# Fitting a nanobody to the helical surface of YtxJ

A protein surface that mixes charged and greasy side chains asks two things of a binder: cover the hydrocarbon, and leave the polar groups with water or a new partner. The bacillithiol system redox-active protein YtxJ from Anoxybacillus posed this problem at a largely helical site where glutamates lie among leucine, phenylalanine and alanine. Nothing here was tested at the bench; all structures and effects on binding were computed.

The target sequence: MEKVETIEQFEQIFLSHRPFLFMKHSLTCPISHRAWLEFERFTNDFPHIRAYYLHVQHARPLSQHIAEALQVKHESPQVLWVTEQGVKWHASHWNVTYEQMKKATMSAS

The starting nanobody: QLQLVESGGGLVQAGGSMRLSCAASRNIIHYLLGWHRQAPGKQRELVAKIGLVVQQYADSVKGRFTISRDNTKNTVYLQMNSLKVEDTAVYYCAARRFGGGEEYWGQGTQVTVSS

In silico complex, binder last:
């Protein structure tokens, strides 16, 4: 999984690499740390699924851009499943789980 | 709901330039926008697309064509330079929300490049 810091980096990914998982991760939030462990475990088990993340404290303009462009209210932690058909799934806080990511990414589109 | 109307096409000599415009019926700020073209007897192909800050181009037009958008005028443009006979096609404007949903298309504008 790869860190994304700028709107330009995100749009390059969006235009060329859908579908992908994208996580908004807060460095100072215990709920986000637990969600990060779930995200890391999932991406290690499913390395063919493209996965990206931002650190909210370091990428506020990007975080806001994602919320506005994709029309998904900003939350952290938050994970989005971004496909060519749109955002097919997202979850926040304690709903960011390995099983929810598996269900969302393994569903036939 | 979103209507797109292309303009600016016509006849131009090879080596020349032309600018296409696409007017949208409402605010385009949340839309991924693009230009496609269809030559006679060929499938419609992507020419260029533009997000909020990033543009992408088909290899056949890189360096010659420039896509841009003016969100205050709800308009997307295609500046075409160094035109070739093989650029002859009907050019279509397309839009889809970044978050997904319906894709909208204009009626097309003819571009003819003569040698």
């Amino acid at each position: 999984m790869e860190k994304v810091e700028t709107i330009e980096q995100f749009e390059q990914i969006f235009l060329s690499h859908r579908p992908f998982l994208f996580m908004k991760h807060s460095l100072t939030c215990p709920i986000s740390h637990r969600a990060w462990l779930e995200f890391e475990r999932f991406t290690n088990d499913f390395p063919h699924i493209r996965a990206y993340y931002l650190h909210v404290q370091h990428a506020r303009p990007l975080s806001q851009h994602i919320a506005e462009a994709l029309q998904v209210k900003h939350e952290s932690p938050q994970v989005l499943w971004v496909t060519e058909q749109g955002v097919k799934w997202h979850a926040s806080h304690w709903n960011v789980t390995y099983e929810q990511m598996k269900k969302a990414t393994m569903s036939a589109s | 709901q979103l209507q797109l109307v292309e303009s600016g096409g016509g006849l131009v000599q090879a080596g020349g330039s032309m600018r296409l415009s696409c007017a949208a019926s409402r605010n385009i700020i949340h839309y991924l926008l693009g230009w496609h073209r269809q030559a006679p007897g060929k499938q419609r192909e992507l020419v260029a697309k533009i997000g909020l800050v990033v543009q992408q181009y088909a290899d056949s037009v890189k360096g010659r064509f420039t896509i841009s958008r003016d969100n205050t005028k709800n308009t997307v443009y295609l500046q075409m330079n160094s035109l070739k006979v093989e650029d002859t096609a009907v050019y279509y404007c397309a839009a889809r929300r970044f978050g997904g949903g319906e894709e909208y298309w204009g009626q097309g504008t003819q571009v003819t490049v003569s040698s």

Residues are numbered sequentially along each chain, without an antibody scheme. At the start, the binder's CDR2 loop lay along the target from Ile7 to Ser16, CDR1 touched Leu15 and Glu68, and CDR3 reached Phe14, Ala69, Glu84 and Val87. In each round, a script mutated the best design so far, called the parent sequence.

## CDR2 and the helix around Glu11

Round 1 changed the binder's valine 54 to glutamine. In silico, affinity declined sharply relative to the parent sequence. Val54 had nestled among target Glu8, Glu11, Gln12 and Leu15, with its backbone hydrogen-bonded to Glu11. The variant could not be placed reliably, which suggests that a longer, polar side chain was a poor substitute for compact hydrocarbon.

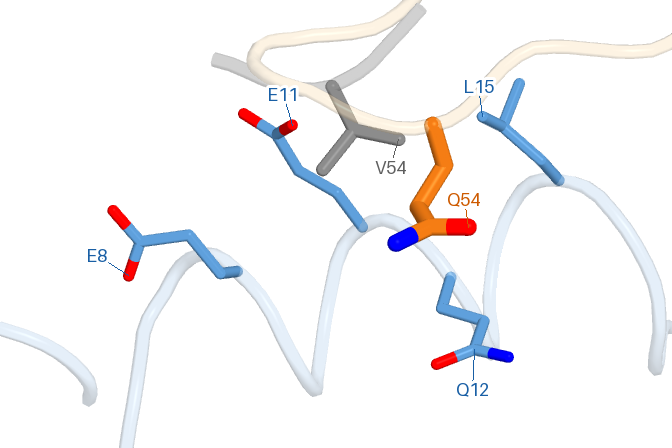
Valine 54 to glutamine, with the old side chain in gray, the new one in orange, and target Glu8, Glu11, Gln12 and Leu15 in blue. Dashes in these pictures mark polar contacts in a single prediction; only those that persist from model to model count as bonds in the text.

Round 2 combined valine 53 to arginine in CDR2 with glycine 100 to leucine in CDR3. The variant was predicted to perform worse than the parent. Val53 had rested against target Ile7, Glu8 and Glu11, while Gly100 only grazed Gln85 and Gly86. Arginine might seem a natural partner for those glutamates, but no dependable binding geometry emerged, and neither mutation could be blamed alone.

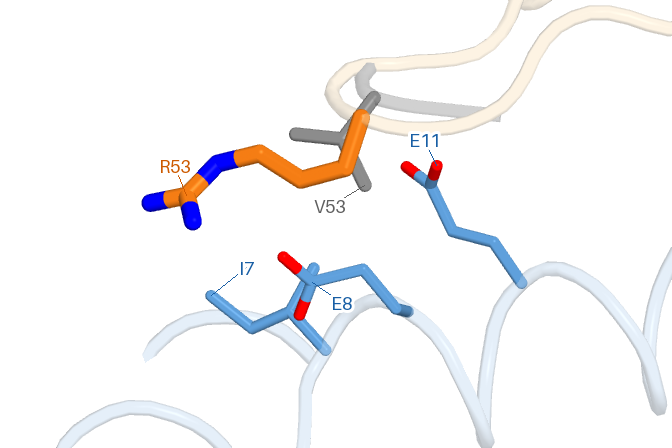
Valine 53 to arginine beside target Ile7, Glu8 and Glu11.

Round 3 shortened CDR2's glutamine 56 to asparagine. Modelled affinity went down steeply. Gln56 had lain against target Leu15 and hydrogen-bonded to Ser16. Asparagine keeps the amide but is one methylene shorter, so it may have lacked the reach to do both, although its own position remained uncertain.

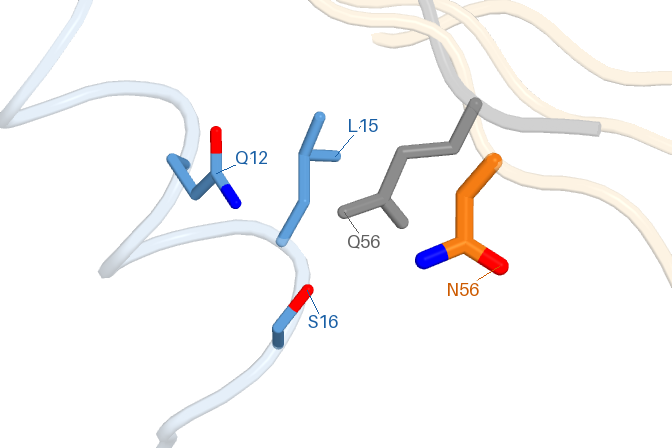
Glutamine 56 to asparagine near target Gln12, Leu15 and Ser16.

Round 4 changed valine 54 to glutamate, which likely disfavored complex formation by a wide margin. No trustworthy arrangement of the complex was found. A carboxylate in valine's place would sit close to target Glu8 and Glu11, plausibly adding charge repulsion to the loss of nonpolar contact with Leu15.

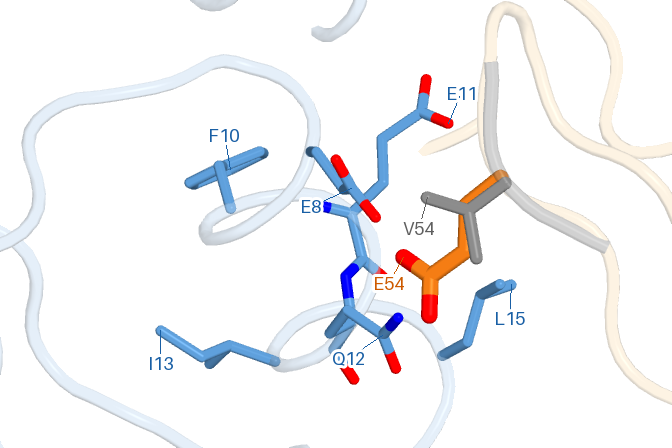
Valine 54 to glutamate, overlaid on the parent's pose, with target residues including Glu8, Glu11, Gln12 and Leu15.

## CDR3 and the surface around Ala69

Round 5 changed the binder's phenylalanine 98 to arginine. Computed affinity fell far below that of the parent, still the starting design. The ring had covered target Phe14 and Ala69, and without it the binder had no well-defined placement. Neither of those side chains can compensate a charge, which probably made them poor neighbors for arginine.

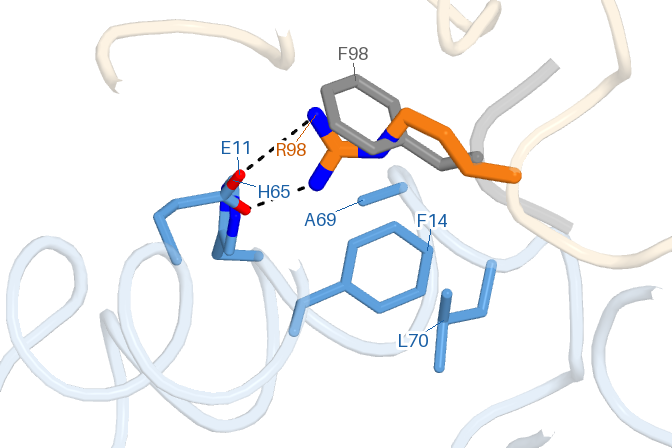
Phenylalanine 98 to arginine among target Glu11, Phe14, His65, Ala69 and Leu70.

Round 6 changed the adjacent glycine 99 to serine. Against the target, this variant performed better in the prediction. Gly99 had made a backbone-to-backbone hydrogen bond with target Val87; Ser99 made one with Ala69 instead and settled against Leu70 and Gln71. The small side chain may have helped seat the loop at the end of that helix. Ser99 became part of the parent sequence.

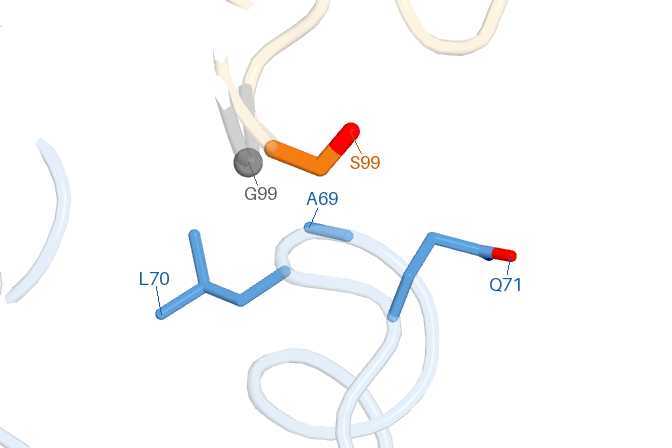
Glycine 99 to serine beside target Ala69, Leu70 and Gln71.

Round 7 changed glycine 100 to serine, and expected affinity dropped sharply. Either residue only brushed target Gln85 and Gly86. Elsewhere, binder His30 gained a hydrogen bond to the Glu68 backbone and contact with Gln71, and binder Val53 gained packing against Glu11. However, binder Lys49 and Ser99 lost their hydrogen bonds to the backbones of target Leu15 and Ala69. Glycine may have allowed a loop shape that other residues adopt less easily.

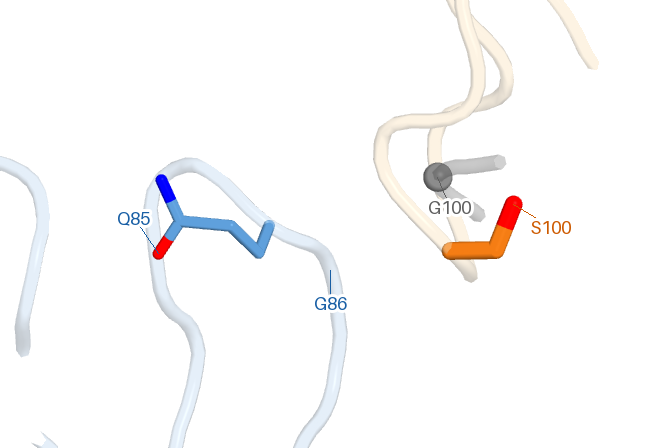
Glycine 100 to serine near target Gln85 and Gly86.

Round 8 enlarged phenylalanine 98 to tryptophan, which was predicted to disfavor complex formation. The new ring kept the contacts with target Phe14 and Ala69 and also reached Glu11. Touching more of the target did not help, perhaps because this patch suited a smaller, wholly nonpolar ring.

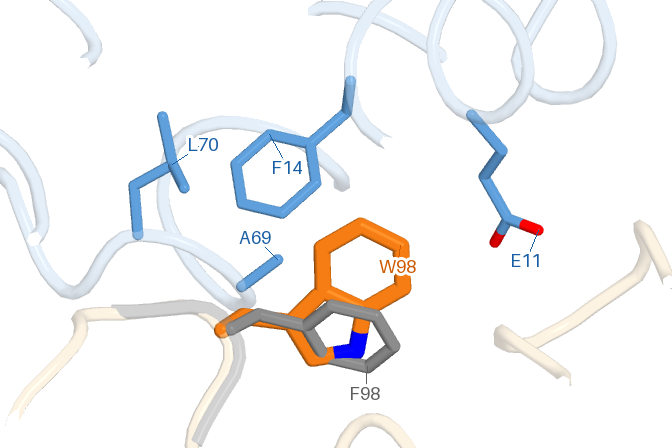
Phenylalanine 98 to tryptophan with target Glu11, Phe14, Ala69 and Leu70.

## Around Leu15 and Leu70

Round 9 paired isoleucine 29 to leucine in CDR1 with glycine 51 to alanine in CDR2. In silico, affinity improved greatly over the parent. Position 29 had no lasting target contact before or after. Gly51 had only skimmed target Glu11, whereas Ala51 fitted against both Glu11 and Leu15. A methyl group filling a small gap is a plausible explanation, but the mutations were never tried separately. Both were carried forward with Ser99.

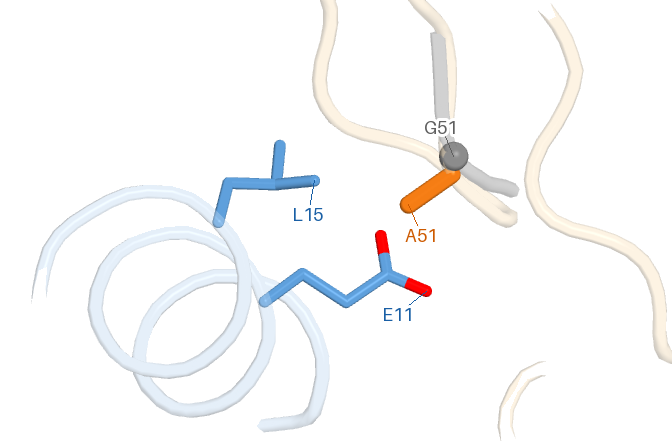
Glycine 51 to alanine beside target Glu11 and Leu15.

Round 10 changed serine 99 to tyrosine. The modelled variant performed far worse than the new parent. Tyrosine lay against target Leu70 and Gln71, as serine had. Over in CDR2, Val53 picked up target Ile7 while Ala51 lost Leu15, hinting that the bulky ring shifted how the whole binder sat.

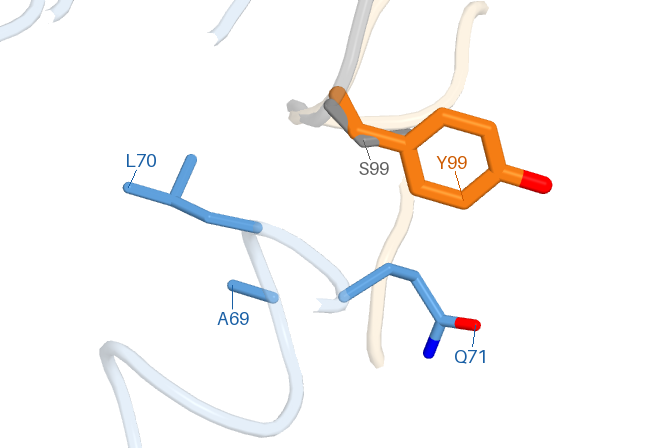
Serine 99 to tyrosine near target Ala69, Leu70 and Gln71.

Round 11 combined valine 54 to histidine with phenylalanine 98 to serine. Predicted affinity went down heavily, and the variant had no reliable bound position. The pair replaced both the valine against target Glu11 and Leu15 and the ring against Phe14 and Ala69. Losing nonpolar packing at either spot could have contributed.

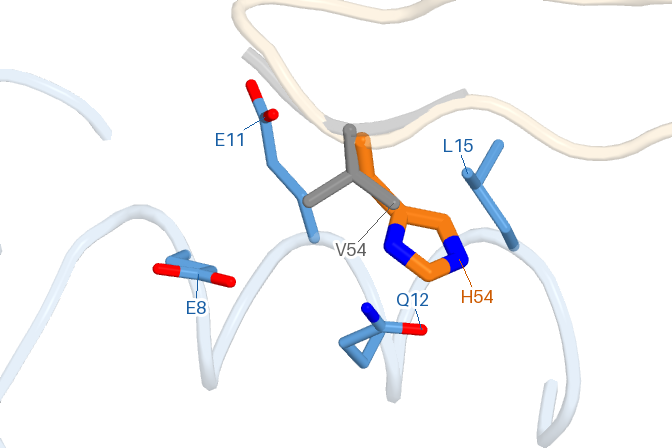
Valine 54 to histidine, overlaid on the parent's pose, with target Glu8, Glu11, Gln12 and Leu15.

Round 12 changed alanine 51 to asparagine and valine 54 to lysine. Together they likely made complex formation much less favorable. Both original residues had pressed against target Glu11 and Leu15, and their larger, polar replacements gave no convincing complex. Lysine could in principle pair with a glutamate, but fit may have mattered more than charge here.

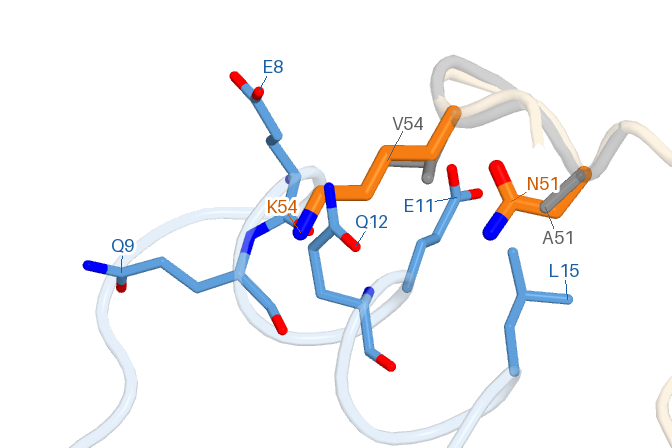
Alanine 51 to asparagine and valine 54 to lysine, overlaid on the parent's pose, with target Glu8, Gln9, Glu11, Gln12 and Leu15.

## CDR1 and the rim of the interface

Round 13 paired histidine 30 to serine with glycine 100 to arginine. Computed affinity declined steeply relative to the parent. The binder's His30 had leaned on target Glu68, while Gly100 hardly met Gln85 and Gly86. The variant's placement was too uncertain to show what either new side chain did.

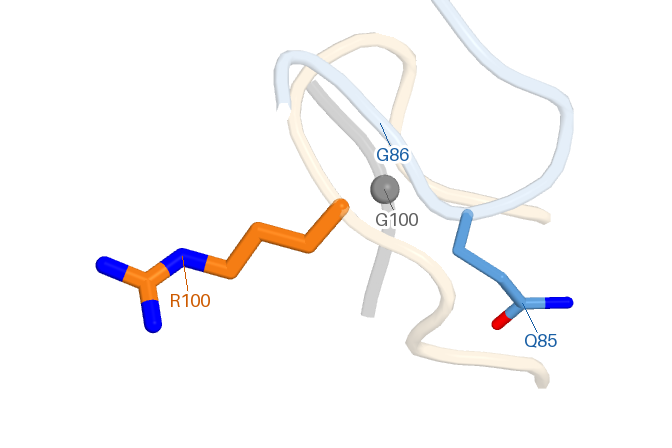
Glycine 100 to arginine near target Gln85 and Gly86.

Round 14 combined histidine 30 to serine with glutamine 56 to glutamate. This variant was predicted to perform much worse than the parent. Glu56 preserved the contact with target Leu15 and the hydrogen bond to Ser16, but Ser30 merely skirted Glu68, Ala69 and Gln71. Binder Leu32 and Ala51 both lost Leu15, although Val53 gained Ile7. The shorter side chain, the added charge or both may have loosened the fit.

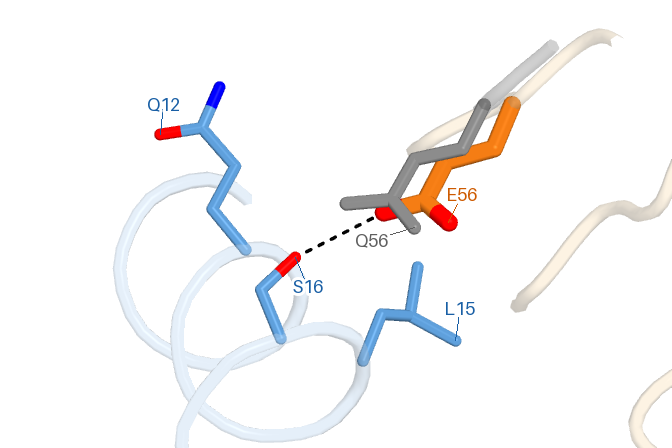
Glutamine 56 to glutamate beside target Gln12, Leu15 and Ser16.

Round 15 changed glycine 100 to glutamate, and expected affinity went down. The new residue remained on the fringe, grazing target Glu84 as well as Gln85 and Gly86, while binder Arg96 came close to the similarly charged target Arg18. Repulsion may have contributed, but a need for glycine's flexibility would better account for every variant tried here.

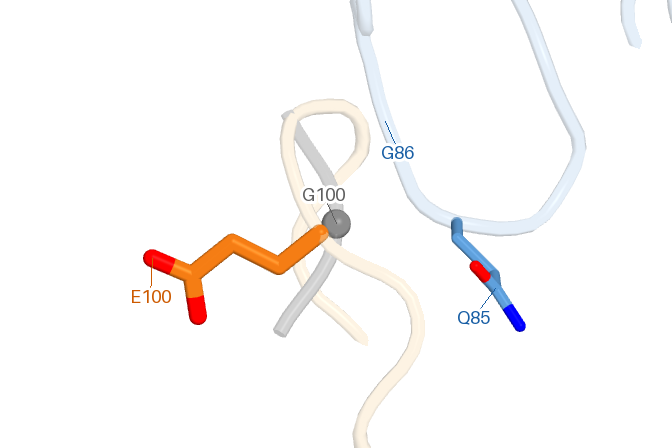
Glycine 100 to glutamate near target Gln85 and Gly86.

Round 16 joined histidine 30 to serine with glutamate 103 to tyrosine in CDR3. The pair was predicted to disfavor complex formation strongly. Ser30 lost histidine's contact with target Glu68, and position 103 made no persistent contact in either form. Every variant carrying Ser30 fared much worse, suggesting a role for the histidine ring, though each had a second mutation.

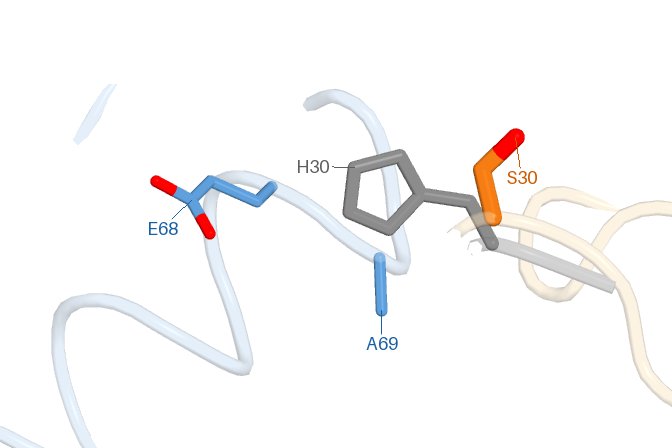
Histidine 30 to serine near target Glu68 and Ala69.

Round 17 changed CDR3's arginine 97 to tyrosine. In silico, affinity fell below the parent's. Neither residue consistently touched the target, so the contacts did not explain this result.

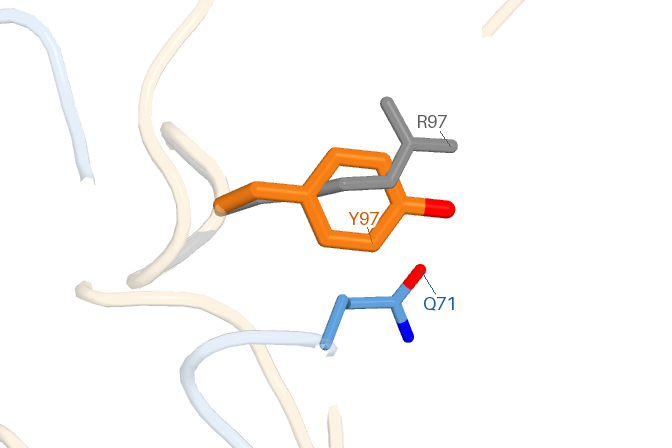
Arginine 97 to tyrosine, shown with target Gln71.

## The interface as a whole

The best design came from round 9 and carried isoleucine 29 to leucine, glycine 51 to alanine and glycine 99 to serine. Its interface was modelled with confidence, and its predicted binding was far better than the starting nanobody's.

Its sequence: QLQLVESGGGLVQAGGSMRLSCAASRNILHYLLGWHRQAPGKQRELVAKIALVVQQYADSVKGRFTISRDNTKNTVYLQMNSLKVEDTAVYYCAARRFSGGEEYWGQGTQVTVSS

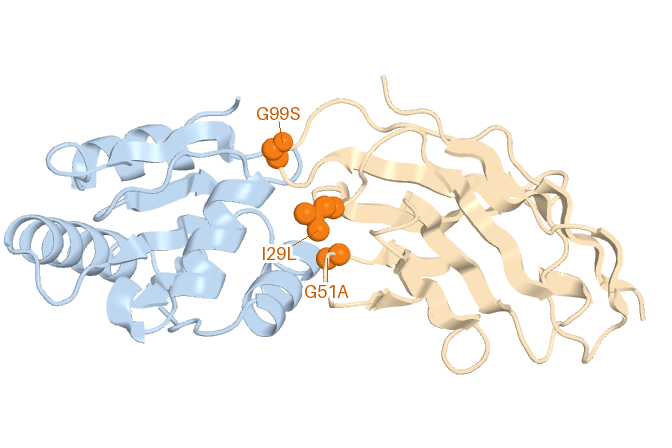
The final complex, with the target in pale blue, the binder in pale orange and the side chains that differ from the start as orange spheres.

The predictions favored compact, nonpolar side chains against target Glu11 and Leu15. The binder's Ala51 and Val54 touched both, with Val53 alongside at Glu8, while the backbones of Leu52, Val53 and Val54 supplied hydrogen bonds to Glu11. Binder Leu32, Lys49 and Gln56 also surrounded Leu15, and glutamine had the length to reach Ser16.

In CDR3, the predictions favored phenylalanine at 98 against target Phe14 and Ala69, a small serine at 99 against Leu70 and Gln71, and glycine at 100. Keeping the binder's His30 against Glu68 also looked prudent, although that evidence, like the evidence at positions 29, 51 and 53, came only from paired mutations.

The changes to avoid, by these predictions, were larger polar or charged residues at 54, a shorter amide at 56, arginine or tryptophan at 98, a bulky ring at 99 and any of the side chains tried at 100. Despite the site's glutamates, no variant that added an arginine or lysine improved predicted binding.